# Designing a minibinder against a frog carboxymethylenebutenolidase homolog

The surface covered by this binder, on the carboxymethylenebutenolidase homolog of Xenopus tropicalis, combined a helical stretch with several neighboring loops, where hydrophobic side chains lay among polar and charged ones. The binder was a helical protein of 74 residues. All structures and binding effects described here were predicted by computation, not measured in a laboratory.

Target sequence: MANEACPCPCDIGDKIEYGAKGQEVQIEHIKAYVSKPHSSTDKAVIVVQDIFGWQLPNTRFMADLLTAHGYITICPDFFVGQEPWKPSNDRSTFTEWLQTRQATKVEKEINVVLKYLKEQCHVKKIGVIGFCWGGVVTHHLMLKYPELKAGVSFYGIIRDVEDRYNLLNPTLFIFAEMDHVIPLEQVSLLEEKLKVHSKVDFQVKVFPKQTHGFVHRKNEDINPEDKPFIEEARKNMLEWLHKYIN

Starting binder: SWVRRMVEAALGRSPENDSPLMERAIRLAERLGDRGWSILFYVTVTVLESGSPGALPDLLRRAREALEEERRAQ

This is the structural model for those sequences.
Amino acid sequence: MANEACPCPCDIGDKIEYGAKGQEVQIEHIKAYVSKPHSSTDKAVIVVQDIFGWQLPNTRFMADLLTAHGYITICPDFFVGQEPWKPSNDRSTFTEWLQTRQATKVEKEINVVLKYLKEQCHVKKIGVIGFCWGGVVTHHLMLKYPELKAGVSFYGIIRDVEDRYNLLNPTLFIFAEMDHVIPLEQVSLLEEKLKVHSKVDFQVKVFPKQTHGFVHRKNEDINPEDKPFIEEARKNMLEWLHKYIN
Amino acid sequence: SWVRRMVEAALGRSPENDSPLMERAIRLAERLGDRGWSILFYVTVTVLESGSPGALPDLLRRAREALEEERRAQ
Repeated sequence: MANEACPCPCDIGDKIEYGAKGQEVQIEHIKAYVSKPHSSTDKAVIVVQDIFGWQLPNTRFMADLLTAHGYITICPDFFVGQEPWKPSNDRSTFTEWLQTRQATKVEKEINVVLKYLKEQCHVKKIGVIGFCWGGVVTHHLMLKYPELKAGVSFYGIIRDVEDRYNLLNPTLFIFAEMDHVIPLEQVSLLEEKLKVHSKVDFQVKVFPKQTHGFVHRKNEDINPEDKPFIEEARKNMLEWLHKYIN
Repeated sequence: SWVRRMVEAALGRSPENDSPLMERAIRLAERLGDRGWSILFYVTVTVLESGSPGALPDLLRRAREALEEERRAQ
């Protein structure tokens, strides 16, 4: 039992016992994972992938978690058929790999997803969450898309742009204290500036002892010291979304 | 080295990128292994998604901090 929630990329074709409750669909030029609750709803959450792609089981588990709490969930392929990062890839190729997968170059994809949710799923309230690279996307989207009524960014690098504090709608930022990717001083500065500039609700939460990816890439069933923090972060996400896209 | 290739890809080749400071920064980042990867990931995303040119001093500072932490953990 201890390994059943292991973040192993195992089953693109096969369902994990508790995960992968949705379907892959084609939406115009992109594919997406869509998961719908049994009961009808007009509320949806867009789940934005990390560099490992829209098919990562850990990301689909988070989507299914949202579906279990009553949201239509969609995890689009924001790389648009381009290969996700693989742990086996030569690290020296990362910068070149990223040049065609920039977090701010998602307008075509997000517009297609928003149209799909409104027209095919009859959704009226839409939120967005995202992890790592998807956290950067989420922050960007909360600066540009007023249709997104709430956002939750997990461990997203904070872009050094002038408008980074001009949130359009309530945004929760979750970070890890021991994140070797994201400097804590940048997180502190984000919170300080948002307190001065934001015209909407926000929170910046730093989880002690946790590392980059802790909410979606760690298996809480084999990490008992991390489990309370992982569960709290997921609870904070759900409470935020419930408060603002209800 | 993999660090040099990442730096050159992100910032381009130039006299600044070939300087003794850049060479020192690359060697420092390579000693960090996975920490070096995390730092370069941060710098790369920051440069590409923000257009910020000031990646190298931050790389050196974070690399030095990480080495200090490693030394204390030993």

At the start, binder helix 1 lay against the target helix carrying R91, S92, F94 and T95. Binder helix 3 spanned that same helix and the target loops around I157 and V181, while helix 4 reached target P183 and E185. Every change below was made in the binder, on the best design so far.

## 1. T44V, V45F, L48D and S50D

In the model, T44V, V45F, L48D and S50D rendered the binder less sticky toward the target. No reliable bound arrangement emerged. In helix 3, T44V removed a hydroxyl at a position that had hydrogen-bonded to target T95, V45F added bulk beside target I157, and L48D put a charge beside target L98. In the following loop, S50D placed an acid near target D160. Any of these could have hurt, and the starting design was kept.

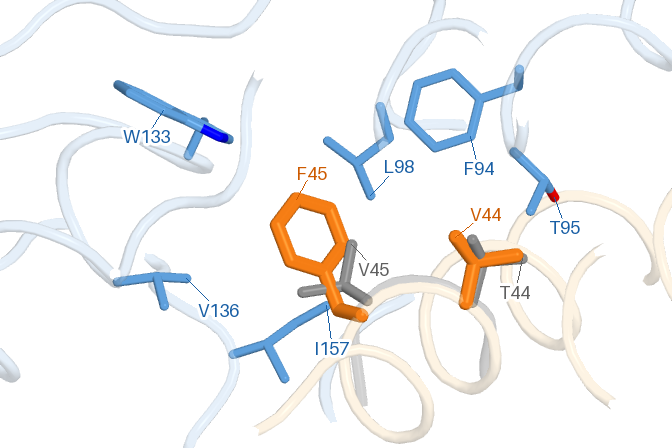
V45F and T44V near target F94, T95 and I157, with old side chains gray, new ones orange and target residues blue. Dashes in these pictures mark polar contacts in a single prediction; the discussion ignores those that don't recur across predictions.

## 2. W2S, R5M, A10M and T46L

W2S, R5M, A10M and T46L seemed to leave predicted affinity intact. In helix 1, serine gave up most of the tryptophan's packing against target R91 and S92, and binder M5 lost the hydrogen bond to target S92. Meanwhile, binder M10 reached target T95, and L46 in helix 3 reached target R159. Losses and gains may have cancelled, and the changes were not kept.

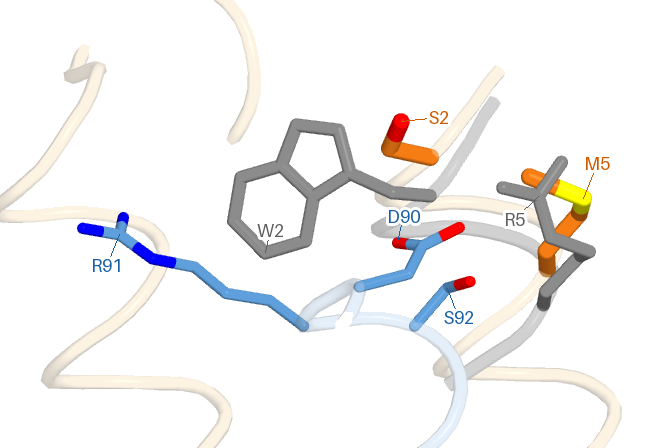
R5M and W2S beside target D90, R91 and S92.

## 3. W37F, T46S, L48D and E49P

With W37F, T46S, L48D and E49P, all in helix 3, recognition of the target was predicted to deteriorate. The binder could not be placed with confidence. Its W37 had rested against target R91 and F94, and its E49 had hydrogen-bonded to the backbone of target A103 and T104. Proline lacks the carboxylate for such bonds, although the effects of the individual changes could not be separated.

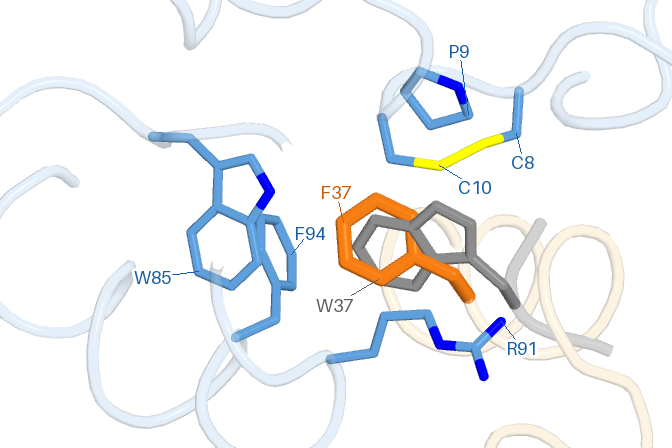
W37F among target P9, W85, R91 and F94.

## 4. S14R and F41M

S14R and F41M in the binder strengthened predicted binding, and both were carried forward. Loop position 14 made no lasting target contact before or after. In helix 3, F41 had touched target F94, C132, I157 and V181, whereas methionine lay against target P9 and F94. Helix 1 also gained backbone hydrogen bonds to target T95 and Q99. A flexible chain may have fitted better than a rigid ring, though this pair alone could not establish that.

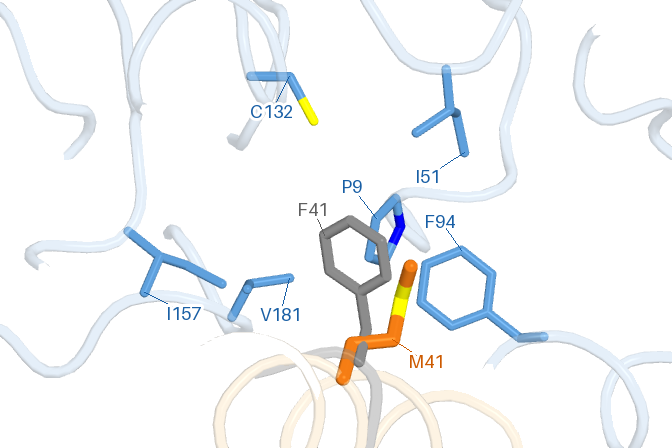
F41M near target P9, F94, I157 and V181.

## 5. M6L and G51D

Against the target, the form with M6L and G51D was predicted to perform worse than the best design so far. In helix 1, leucine kept contact with target F94 but shifted its packing from S92 to T95. The loop aspartate touched target V161 and formed a backbone hydrogen bond with target D160. Binder R5, however, lost its packing on target S92 and a salt bridge to E96, which may have outweighed the gains.

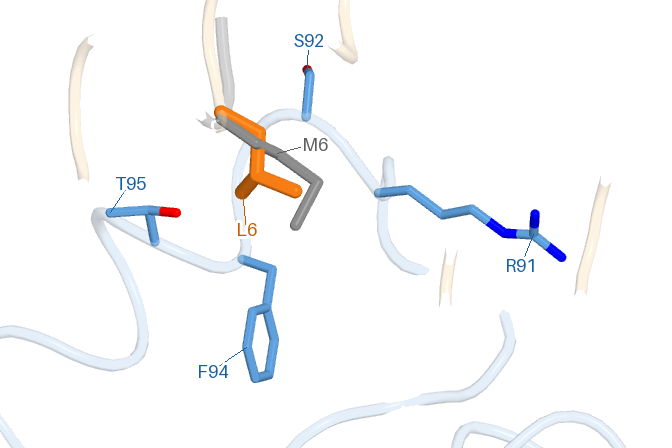
M6L beside target S92, F94 and T95.

## 6. A9S, L48V, S52P and D58R

As modelled, A9S, L48V, S52P and D58R made the binder no more or less sticky, and the set was not adopted. In helix 4, D58R replaced a like-charge approach to target E185 with a salt bridge to target D160. Binder V48 kept contact with target L98 and reached Q102. These apparent benefits may have been offset by binder S9 losing contact with target E96 and Q99, and P52 losing a faint contact with target D160.

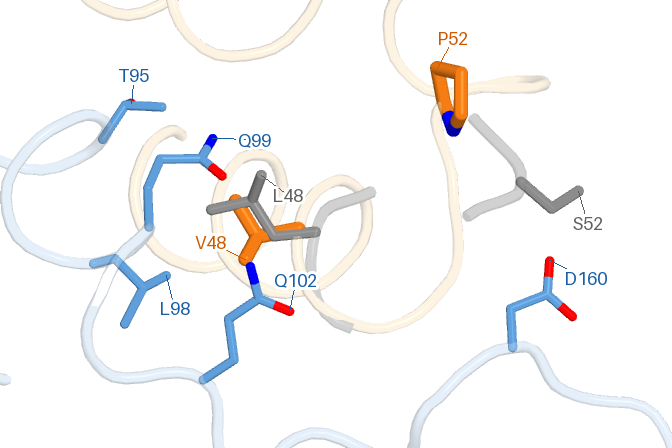
L48V and S52P with target L98, Q99, Q102 and D160.

## 7. R61K

R61K seemed to diminish predicted affinity. The arginine in helix 4 had formed a salt bridge with target E185, which lysine only grazed, and helix 1 contacts also shifted. Keeping the positive charge was therefore not enough. Arginine's longer reach and broad guanidinium group probably suited this gap better.

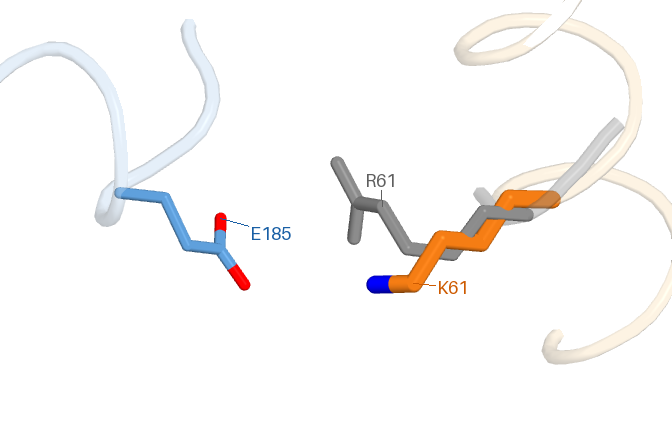
R61K opposite target E185.

## 8. A9S

With A9S alone, recognition was expected to continue unaltered. Serine in helix 1 preserved the packing against target T95 and the backbone hydrogen bond to Q99, but no longer lay against target E96. Its hydroxyl gained no evident partner, and alanine was retained.

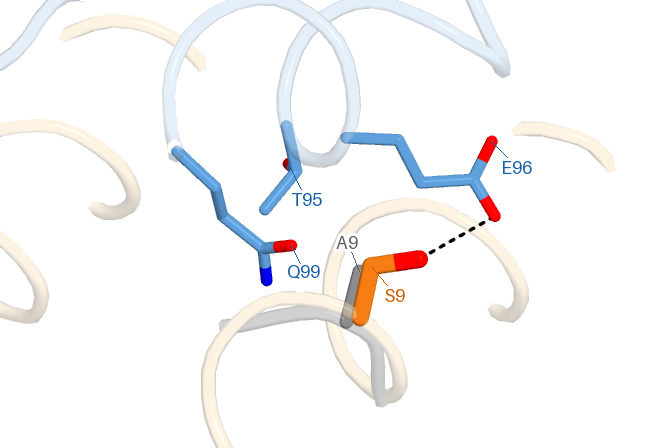
A9S beside target T95, E96 and Q99.

## 9. R5K and S38P

R5K and S38P together weakened computed binding. Lysine in helix 1 still touched target S92 but lost the salt bridge to E96, and neighboring binder residues lost packing too. Proline in helix 3 met the same target residues as serine had: P9, H180 and V181. The contacts hinted that R5K was the costlier change, without isolating it.

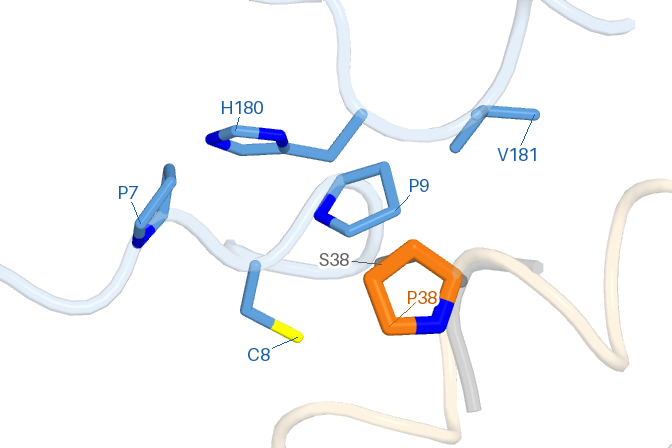
S38P near target P9, H180 and V181.

## 10. V45F and L59T

The form with V45F and L59T was predicted to perform far worse than the best design so far, and its position on the target was uncertain. Binder V45 had fitted against target I157, where a phenyl ring may have been too large. Binder L59 had no steady target contact, but threonine could have disturbed the packing of helix 4 within the binder. Both variants containing V45F fared poorly, though neither tested it alone.

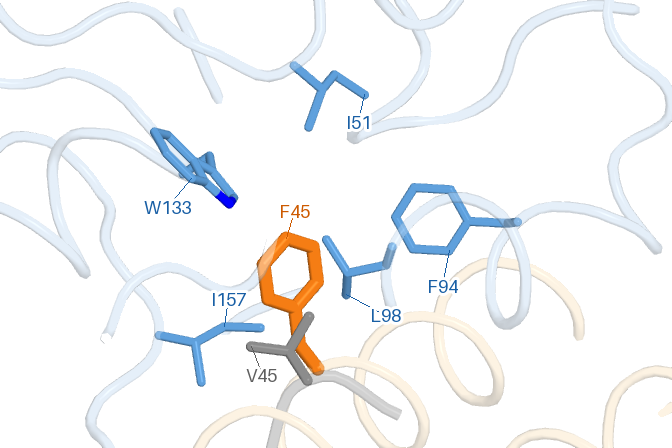
V45F among target F94, L98, W133 and I157.

## 11. S50Q

In the prediction, S50Q rendered the binder less sticky toward the target. The loop serine had nestled against target D160 and hydrogen-bonded to its backbone. Glutamine is also polar, but may have been too long for that close approach. There was no dependable model of the complex to confirm this.

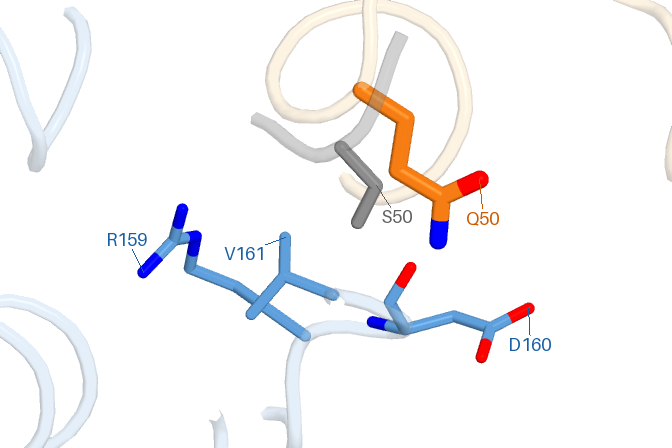
S50Q beside target R159, D160 and V161.

## 12. M41F

M41F seemed to diminish modelled affinity. The restored ring touched target I157 and V181 as well as P9 and F94, yet binder W2, M6 and W37 lost contact with target R91, F94 and W85, respectively. Because binder R14 remained, this reversal isolated the advantage of methionine. The ring may have gained its own contacts at its neighbors' expense.

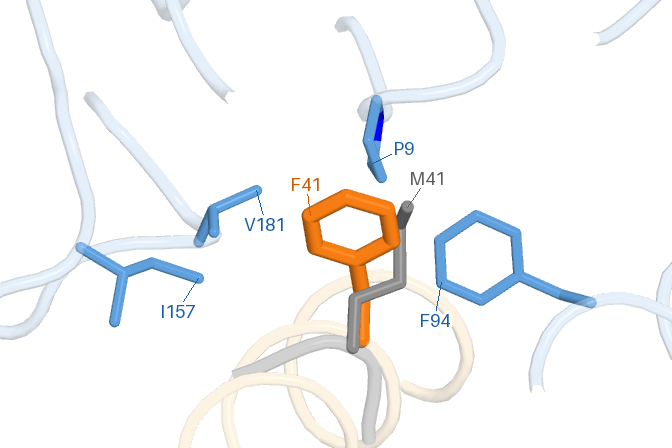
M41F among target P9, F94, I157 and V181.

## 13. M41D

With M41D, recognition was predicted to deteriorate sharply, and no trustworthy binding geometry remained. Methionine had supplied a nonpolar surface to target P9 and F94. Aspartate is shorter and charged, and burying it there would probably cost its hydration without offering a compensating partner.

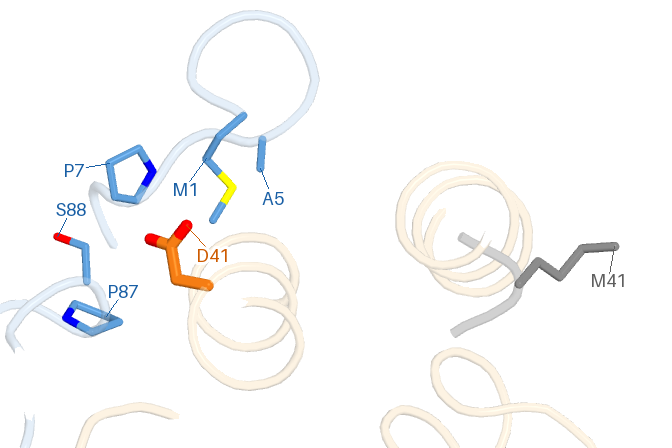
M41D, with the old binder laid onto the new pose, near target M1, A5, P7, P87 and S88.

## 14. S38W

S38W in the binder weakened predicted binding and left its placement unresolved. The small serine in helix 3 had sat between target P9 and the loop bearing H180 and V181. Proline had preserved those contacts in variant 9, which suggested room for a compact residue but not for an indole ring.

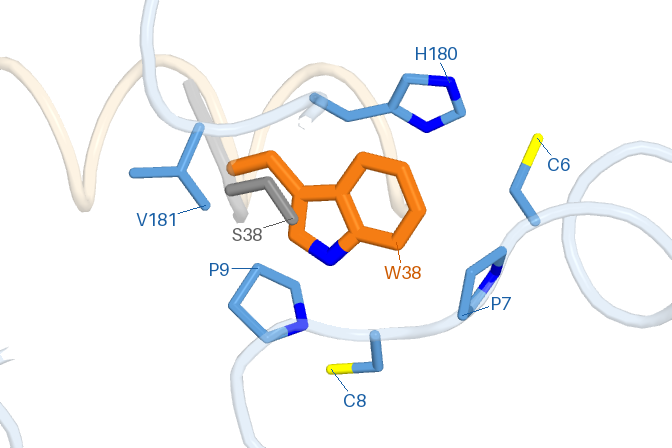
S38W near target C8, P9, H180 and V181.

## 15. S38P, L48V, G51D and D58R

Against the target, the form with S38P, L48V, G51D and D58R was predicted to perform far better than the best design so far, and all four were carried forward. Binder P38 lay against target H180 and V181, while V48 added target Q102 to its contacts with L98 and Q99. Binder D51 had no stable target partner. Binder R58 only brushed target D160, but its introduction removed an acid from beside target E185.

Compact packing and reduced repulsion may have helped, yet the contacts did not explain so large a gain. Each change had already appeared in a neutral or losing variant, so the combination evidently mattered.

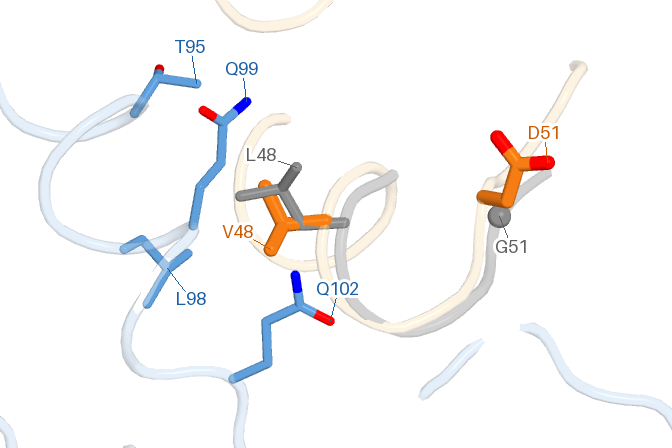
L48V and G51D, shown with target T95, L98, Q99 and Q102.

## 16. A10T

In the model, A10T rendered the binder stickier toward the target, and it was kept. Alanine in helix 1 had scarcely reached target T95, whereas threonine hydrogen-bonded to it. Binder R5 also gained a salt bridge to target D90. These gains apparently outweighed losses elsewhere, including the backbone hydrogen bond from binder M6 to target T95.

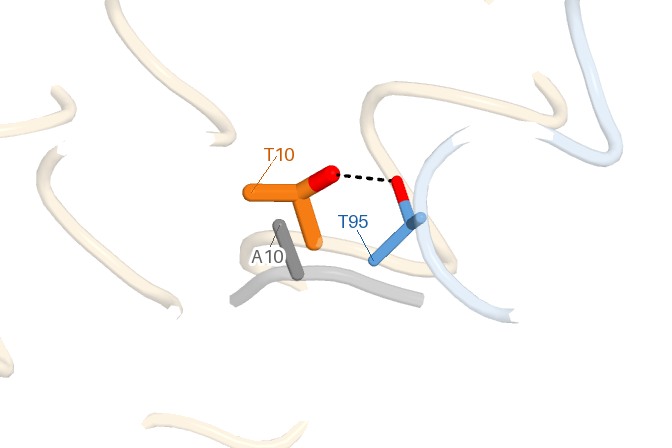
A10T beside target T95.

## 17. W37F

W37F seemed to diminish predicted affinity greatly, leaving no convincing bound structure. The tryptophan in helix 3 had spanned target C8, P9, C10, W85, R91 and F94. Phenylalanine is also aromatic, but its smaller ring probably could not cover that broad patch. Tested alone here, the change also offered a possible explanation for variant 3.

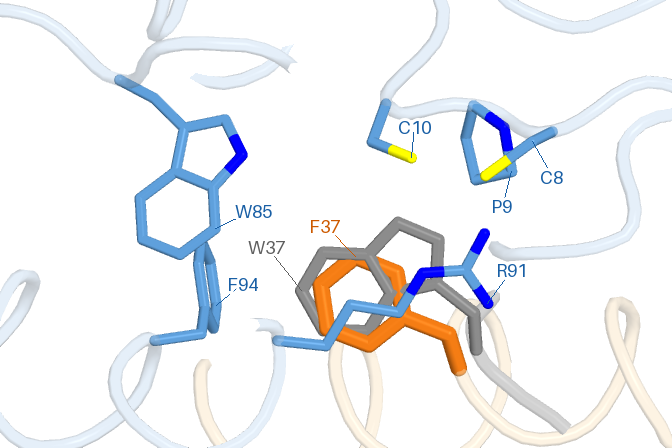
W37F among target C8, P9, C10, W85, R91 and F94.

## The resulting design

Variant 16 was the best overall and was predicted to bind far better than the start, with a confidently modelled interface. It carried A10T, S14R, S38P, F41M, L48V, G51D and D58R.

Final binder: SWVRRMVEATLGRRPENDSPLMERAIRLAERLGDRGWPILMYVTVTVVESDSPGALPRLLRRAREALEEERRAQ

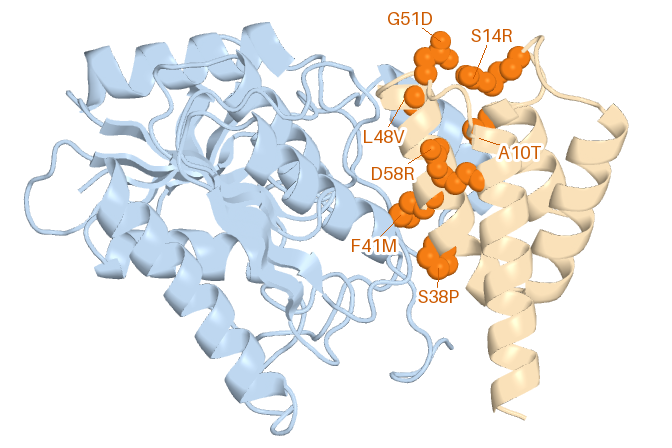
The whole final complex, with the target pale blue, the binder pale orange and side chains that differ from the start as orange spheres.

## What this target wants from a binder

The predictions favored a closely sized, largely hydrophobic face on binder helix 3. The clearest preferences were tryptophan at 37, against the patch around target W85 and F94, and flexible methionine at 41, against target P9 and F94. Compact residues at binder positions 38, 45 and 48 completed this face, although much of their evidence came from combined changes. Binder Y42 and T44 also packed there but were never tested alone.

Around that face, the predictions favored polar groups with suitable reach: binder T10 for target T95, S50 for the backbone of target D160, and R61 for target E185. The best design also kept binder E49 and R62 hydrogen-bonded to the target backbone, and no longer had an acid at position 58.

The predictions argued against a smaller ring at binder position 37, a ring or an acid at 41, a bulky residue at 38, glutamine at 50 and lysine at 61. With less certainty, they also disfavored bulk at 45 and an acid at 48.